# Refining a helical minibinder against a DUF6924 domain

The surface in question belongs to a DUF6924 domain-containing protein from Actinocatenispora. A short helix runs through it, bordered on one side by a glycine-rich loop and on the other by a turn, another helix and the end of the chain. It mixes exposed hydrophobic side chains with polar and charged groups.

Target sequence: MPQPLPATEAALLVRTGFADDARWESILTDVFEPEEDSGLGMQAGVHPLSDPQYAGCTLAEVLALVPAAYPHTFLFVVDDVALREFRHPLLVVDLRPPERGRRFRCVPEAVRTIEANLFTDNLGFDELAASADADGVYRDY

Starting binder, 63 residues: MSPAEIEYYLIFFESKIKLLKRYKREGNPKSDEVFLEAVELAKILFPESLESVVRMLEYVANH

Predicted complex (target, then binder):
């Protein structure tokens, strides 16, 4: 049985898709690519978790593994859909009641923007989800 | 304001514009509230260009 997820200082980006390590690394590169426009480049404030014990976990299984001590109201999941689909849409997951477990998808380069908005409460989960494109994928442009 | 703070405010501002476009396209009346929030961010980011930025926001909200 998988261990509970760690209660890290930054919100987790949990790997559940293990079919392709090269695509995982490419996704991480895109997640942490600094924003170019400022010259200082802010990186996404997330903690990647690549542990084979979580391979193939469903979203329901991931949610069950979130410990009470986990201090964030959201997390990200990189599943097999993200590995194989064009633009690698990964999951953004809400942990707040009453709708805990609701989700949308985002491109890796949008993780920075989503984390910044949720961490600071500039936009809530609903507002970010409403900003997604017609196909349900949030893109940072 | 530090460079890091400016970058956060730019992210916030662009996020409000994205939401504003979506709410306007869908006829969601919350677009009025989002517009005003974007103006408040513009006051912080572009105090010397505010009139010009507000005209841009009005264009975005109607097109």
């Amino acid at each position: 049985m998988p261990q509970p997820l760690p209660a890290t200082e930054a919100a987790l980006l949990v790997r559940t898709g293990f079919a392709d390590d090269a695509r995982w690394e490419s996704i991480l590169t895109d997640v942490f690519e600094p924003e170019e426009d400022s010259g200082l480049g802010m990186q996404a404030g997330v903690h990647p978790l690549s542990d084979p014990q979580y391979a193939g976990c469903t979203l329901a299984e991931v949610l069950a593994l979130v410990p009470a001590a986990y201090p964030h109201t959201f997390l990200f999941v990189v599943d097999d859909v993200a590995l194989r689909e064009f633009r690698h849409p990964l999951l953004v997951v809400d942990l707040r009641p009453p709708e805990r477990g609701r989700r949308f998808r985002c491109v890796p380069e949008a993780v920075r923007t989503i984390e910044a908005n949720l961490f600071t409460d500039n936009l809530g989960f609903d507002e970010l989800a409403a900003s997604a494109d017609a196909d349900g994928v949030y893109r940072d442009y | 304001m530090s460079p890091a703070e400016i970058e956060y405010y730019l992210i916030f501002f662009e996020s409000k514009i994205k939401l504003l476009k979506r709410y306007k396209r869908e006829g969601n009346p919350k677009s009025d509230e989002v517009f005003l929030e974007a103006v408040e961010l513009a006051k912080i980011l572009f105090p010397e260009s505010l009139e010009s930025v507000v005209r841009m926001l009005e264009y975005v909200a109607n097109h």

All structures and outcomes here are computed, so any statement about binding is a prediction. Each mutant is made from the working design, the best so far, and is compared with it. We begin with the starting binder, which has no reliable modelled position on the target.

## 1. K16L

The edit replaces a positively charged lysine in the binder's first helix with a hydrophobic leucine. Without a dependable starting pose, K16 has no known partners.

The mutant scores below the starting binder, which remains the working design. It too lacks a dependable pose, so there are no contacts to explain the drop.

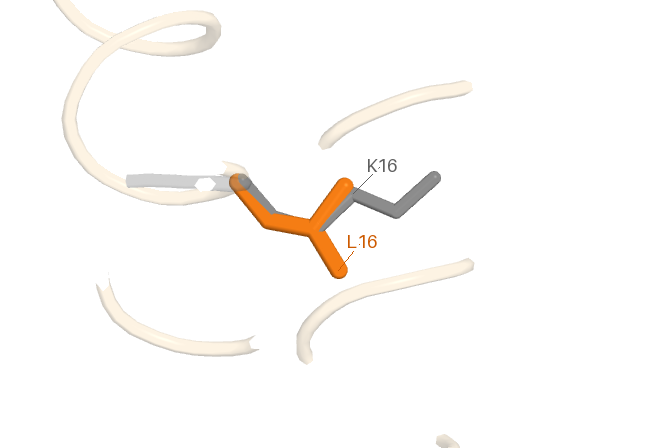
K16L, with the old binder laid onto the new pose, the old side chain gray and the new one orange; target residues, blue in these close-ups, are too distant to appear here. Only one of the repeated predictions is pictured each time, with dashes for its possible hydrogen bonds; the discussion ignores those that don't recur across predictions.

## 2. R22K

Binder R22, also in the first helix and without assignable contacts, becomes lysine. The charge stays, but a compact amine replaces the broad guanidinium group.

This mutant scores above the start and becomes the working design. A credible pose appears, with K22 hydrogen bonding to the backbone of target A130 and A132. The amine may suit these backbone carbonyls, although there is no earlier interface to compare.

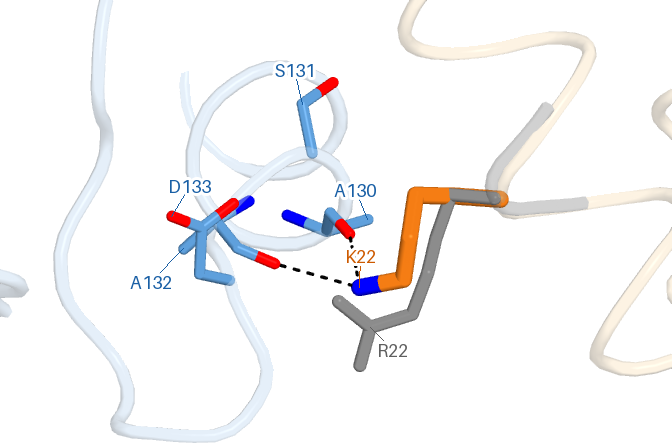
R22K beside target A130, S131, A132 and D133.

## 3. E7K and F12E

Both edits change a charge. Binder E7 rests against target L40 and M42 and hydrogen bonds to the M42 backbone. Binder F12 lies on target A116, T120 and N122, with a backbone hydrogen bond to N122.

The pair scores far below the working design and is discarded. No convincing pose survives. Reversing the charge at position 7 or placing an acid against the target helix could each be responsible.

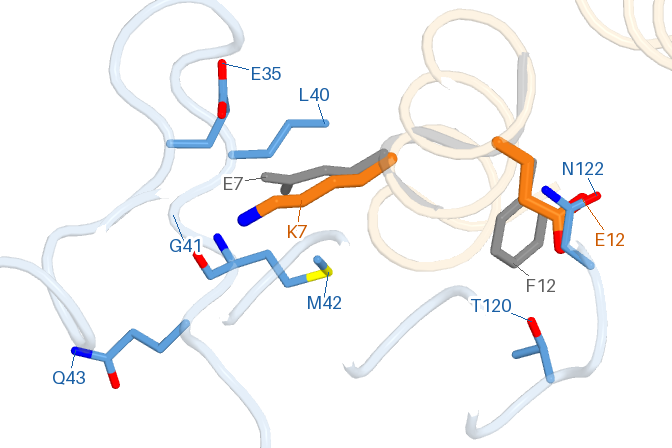
E7K and F12E laid onto the earlier pose, near target L40, M42, T120 and N122.

## 4. K18M

Methionine keeps much of lysine's length without its charge. Binder K18 touches target S131 and Y138, forms a salt bridge with D133 and hydrogen bonds to the R139 backbone.

The score falls far below that of the working design, so K18 stays. The mutant cannot be placed with confidence. Methionine can replace neither the salt bridge nor the hydrogen bond, which suggests that this acidic end of the target needs the amine.

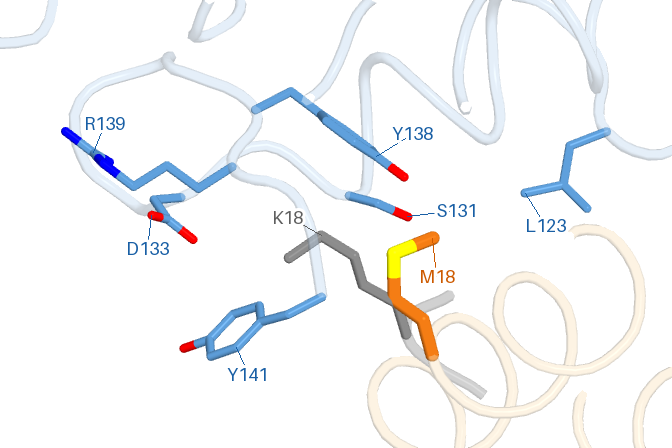
K18M among target S131, D133, Y138 and R139.

## 5. E7M and I11R

Here binder E7, which contacts target L40 and M42, becomes methionine. Binder I11, nestled against target M42, T113 and A116, becomes arginine.

Together they score far below the working design and are dropped. The pose becomes uncertain. A long cation is plausibly a poor fit for the largely nonpolar spot under I11, close to target R112, but the loss of the E7 carboxylate may matter too.

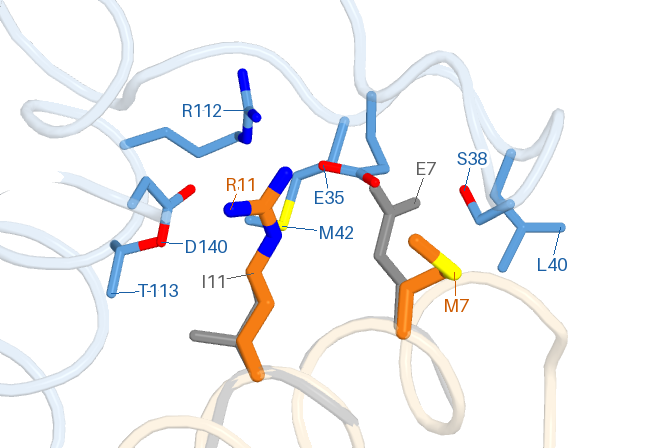
I11R and E7M laid onto the earlier pose, near target L40, M42, R112 and T113.

## 6. F12Y and L19V

F12Y adds a hydroxyl to the binder ring that lies on target A116, T120 and N122. L19V shortens a binder side chain that touches target E127.

This mutant scores far below the working design, and neither edit is kept. It has no trustworthy pose. The hydroxyl may crowd the interface, and valine favors helices less than leucine does, but this pairing cannot separate the effects.

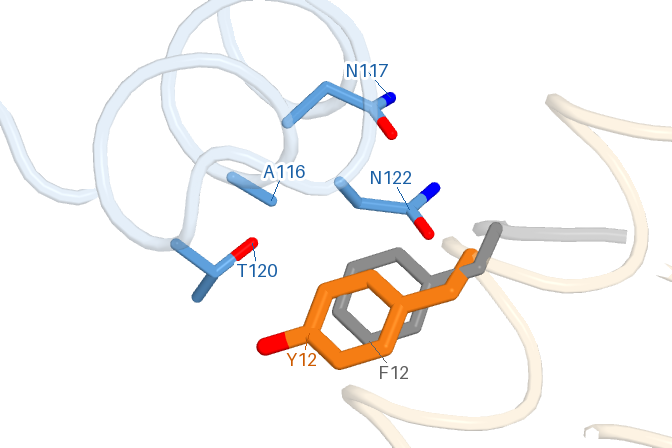
F12Y near target A116, N117, T120 and N122.

## 7. F12Y

Now the tyrosine is tested alone, replacing the phenylalanine against target A116, T120 and N122.

Again the result is far below the working design, which stands. The hydroxyl is enough to unsettle the pose, perhaps because there is no room for a longer ring system. The effect of L19V remains unknown.

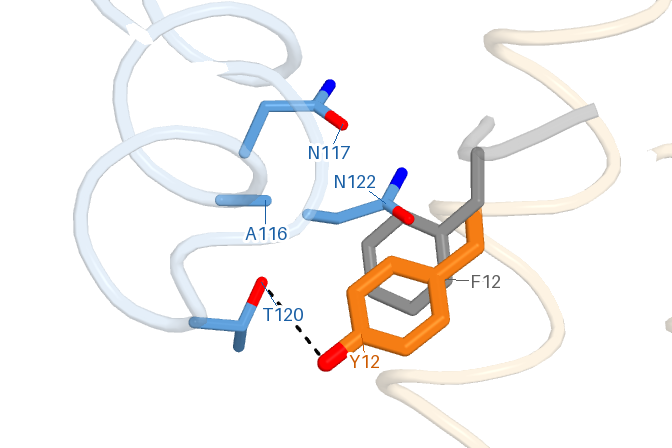
F12Y as a single edit, with target A116, N117, T120 and N122.

## 8. F12H

Histidine offers a smaller, polar ring in place of binder F12, over the same stretch from target A116 to N122.

It scores far below the working design and is set aside. Once more no reliable pose emerges. Size alone cannot explain both ring substitutions; a rigid ring may struggle to point its polar atoms toward partners here.

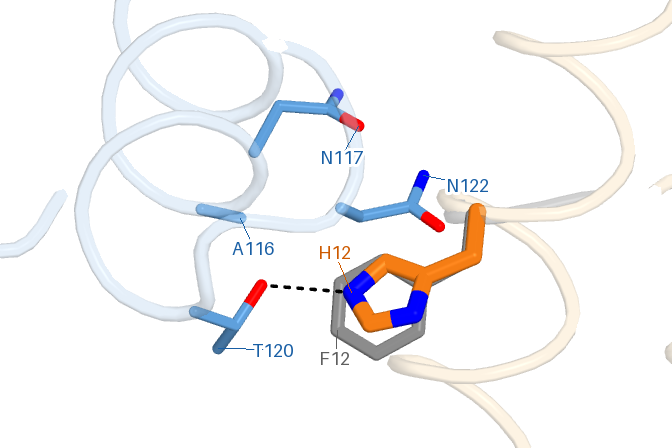
F12H facing target A116, N117, T120 and N122.

## 9. P3E and Y8K

Charges enter near the start of the binder's first helix. P3 touches target L40, while Y8 lies against target M42 and A116.

The mutant lands far below the working design, so both original residues stay. Its placement is uncertain. Both edits put charge against hydrophobic surface, a likely cost that cannot be assigned to either alone.

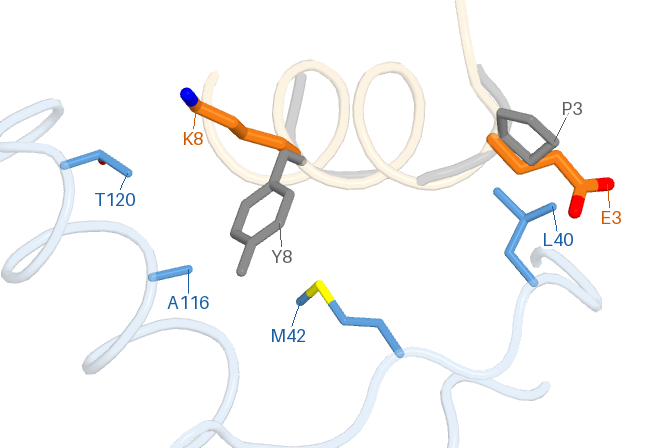
Y8K and P3E laid onto the earlier pose, near target L40, M42, A116 and T120.

## 10. F12N

A small amide replaces the binder ring that covers target A116, T120 and N122.

The mutant scores far above the working design and takes its place. N12 hydrogen bonds to target T120 while keeping the packing and backbone bond with N122. Binder Y8 gains a hydrogen bond to target E115 and packs against E115 and F119. Meanwhile, binder I11 leaves target M42, and binder K18 loses S131 and its salt bridge with D133.

A neutral amide seems to suit this polar spot better than any ring tried, and it may let the helix settle differently.

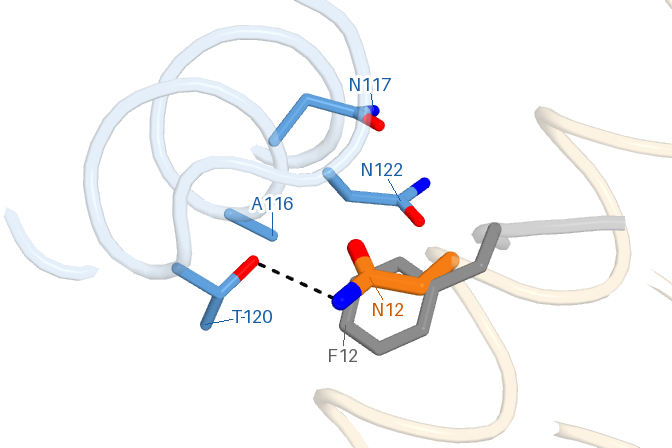
F12N with target A116, N117, T120 and N122.

## 11. L41M

This edit is in the binder's second helix, where L41 only grazes target N122.

It scores below the working design and is not retained. M41 makes similarly slight contact. Binder K22 gains packing on target A130, but binder K16 loses its packing and hydrogen bond with N122. The cost may be indirect, with the second helix influencing how the first sits.

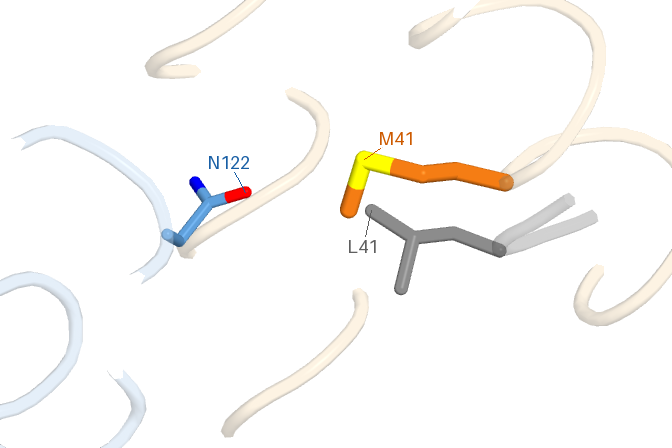
L41M near target N122.

## 12. I6L and S49A

Binder I6, which leans on target L40, becomes its isomer leucine. Binder S49, in a loop with no lasting target contact, becomes alanine.

The combination scores above the working design, and both edits carry forward. L6 still touches L40 and A49 still has no steady partner, so the contacts do not explain the gain. Leucine's greater preference for helices is one possibility.

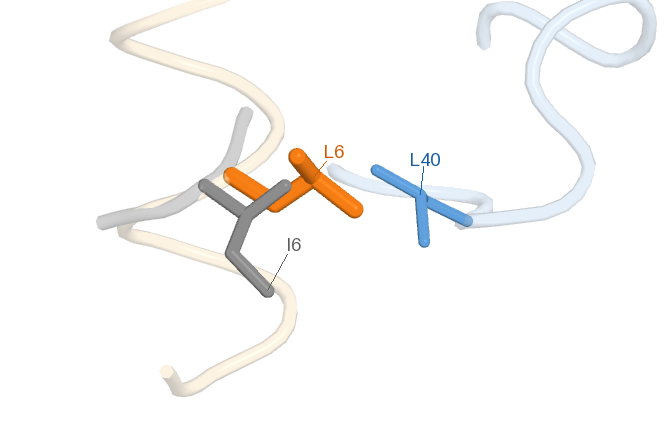
I6L against target L40.

## 13. E7D and N12Q

One side chain shortens and the other lengthens, each keeping its functional group. Binder E7 now hydrogen bonds to target S38 and packs against L40 and M42. Binder N12 hydrogen bonds to target T120 and contacts N122.

Scoring above the working design, this mutant replaces it. D7 forms a salt bridge with target R112 and a hydrogen bond to the L40 backbone, while still touching L40 and M42. Q12 trades the T120 hydrogen bond for packing and keeps the N122 contacts. Binder L10 gains target G39 and L40, and binder I11 gains S38, though binder Y8 no longer packs on E115.

A closer fit to the target loop is a plausible reason, but neither edit can claim the credit alone.

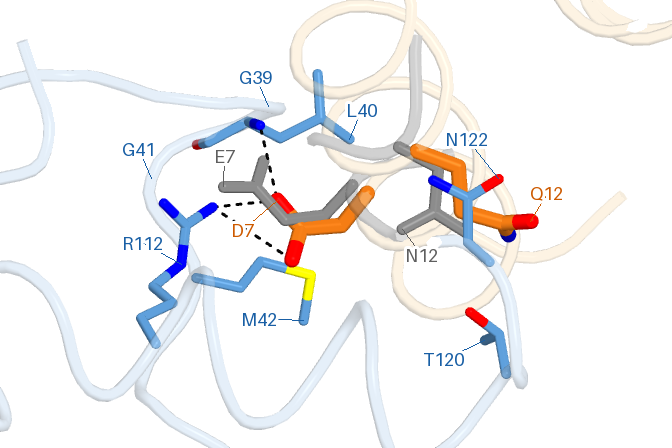
E7D and N12Q with target L40, M42, R112, T120 and N122.

## 14. P3E and Y8E

Both positions become glutamate. Binder P3 just brushes target L40 and M42, whereas Y8 hydrogen bonds to target E115 and lies across A116, F119 and T120.

The mutant scores far below the working design and is rejected. A reliable pose is lost. Removing the ring and placing an acid near E115 is a reasonable suspect, although both mutants at position 8 also carry P3E.

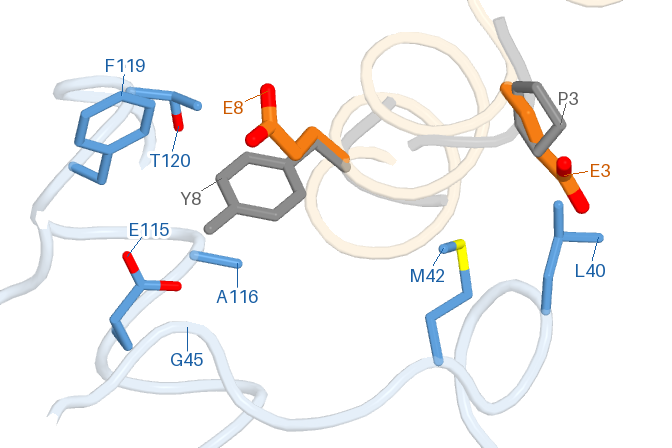
Y8E and P3E laid onto the earlier pose, near target L40, M42, E115, A116 and F119.

## 15. L6I and E14F

Binder L6, against target L40, returns to isoleucine. Binder E14, which touches target S38 and hydrogen bonds to the G39 backbone, becomes phenylalanine.

The score is far below that of the working design, which is unchanged. Neither new residue holds a steady contact, and binder L10 and I11 lose target G39 and S38, respectively. Farther along, binder K18, L19 and K22 gain contacts with target Y138, E127 and A130. These apparently cannot make up for a looser hold on the loop.

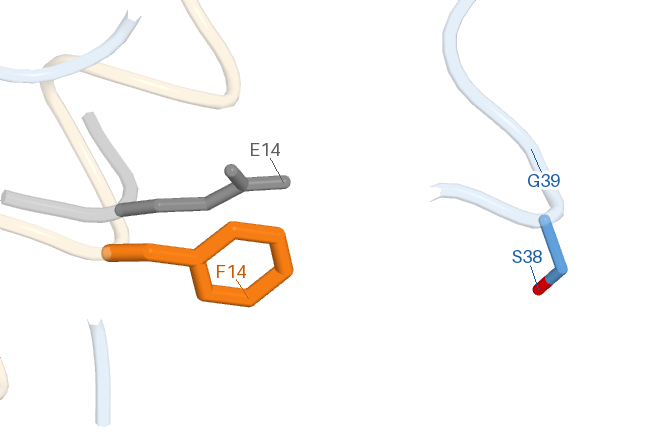
E14F beside target S38 and G39.

## 16. Q12N and E14F

Binder Q12, on target T120 and N122, reverts to asparagine, while phenylalanine again replaces E14 at target S38 and G39.

This pairing also scores far below the working design and goes no further. N12 recovers the T120 hydrogen bond, but F14 finds no stable partner. Binder D7 loses its R112 salt bridge and shifts its hydrogen bond from the backbone of target L40 to that of M42. Binder L6 leaves L40, while binder Y8 and I11 gain M42 and L40, respectively.

Asparagine served well earlier, so suspicion falls on E14F, which cannot hydrogen bond to the loop through its side chain.

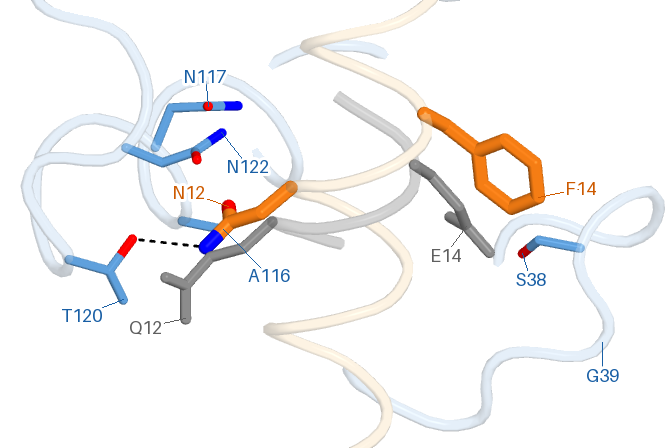
Q12N and E14F with target S38, G39, T120 and N122.

## 17. A4V and E14K

A4V enlarges a binder residue touching target M42. E14K reverses the charge that sits against target S38 and G39.

The mutant scores far below the working design, and both edits are left behind. V4 still meets M42, but K14 only skims target E35 and D37. Binder D7 loses its L40 hydrogen bond, and binder L10 leaves G39 and L40. Binder K18 gains target S131 and Y138, and L19 gains E127.

The loop probably needs a hydrogen bond acceptor at position 14, though that position is never edited alone.

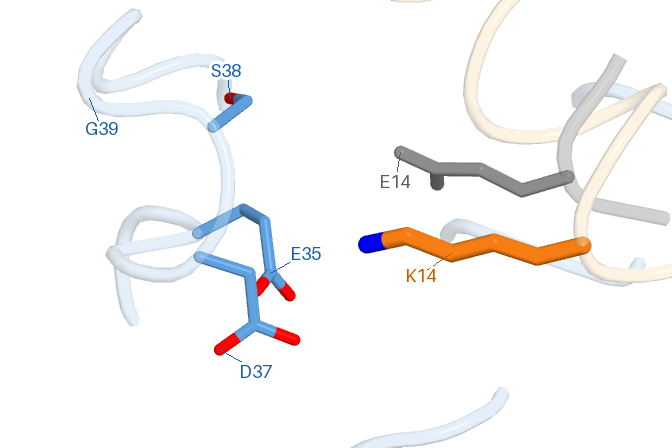
E14K near target E35, D37, S38 and G39.

## What this target wants

The best design overall is the mutant from step 13. It carries I6L, E7D, F12Q, R22K and S49A, scores far above the start and has a confidently predicted interface.

Final sequence: MSPAELDYYLIQFESKIKLLKKYKREGNPKSDEVFLEAVELAKILFPEALESVVRMLEYVANH

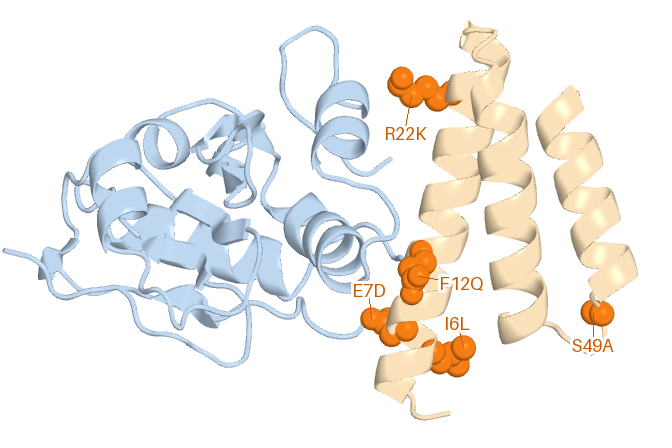
The final complex, with the target pale blue, the binder pale orange and side chains that differ from the start as orange spheres.

The predictions favor a binder whose first helix carries the interface. Along the target's glycine-rich loop, they favor nonpolar A4, L6 and L10 against target G39, L40 and M42, with acids at binder positions 7 and 14. D7 pairs with target R112, and both acids hydrogen bond to the loop's backbone.

Over the target helix, the favored binder residues are aromatic Y8, reaching E115 and F119, and hydrophobic I11, on T113 and A116. Position 12 does best with a neutral amide beside target T120 and N122. Beyond it, binder S15 hydrogen bonds to target N117, K16 to the N122 backbone, and L19 packs on L123. Binder K18 supplies a positive charge, finally paired with target D140. Lysine is preferred to arginine at position 22, although its early contacts are absent from the final interface.

The predictions argue against rings at position 12, nonpolar replacements for K16 or K18, and methionine at binder position 41. With less certainty, because the edits come in pairs, they also discourage charges at positions 3, 8 and 11 and removing the acids at 7 and 14.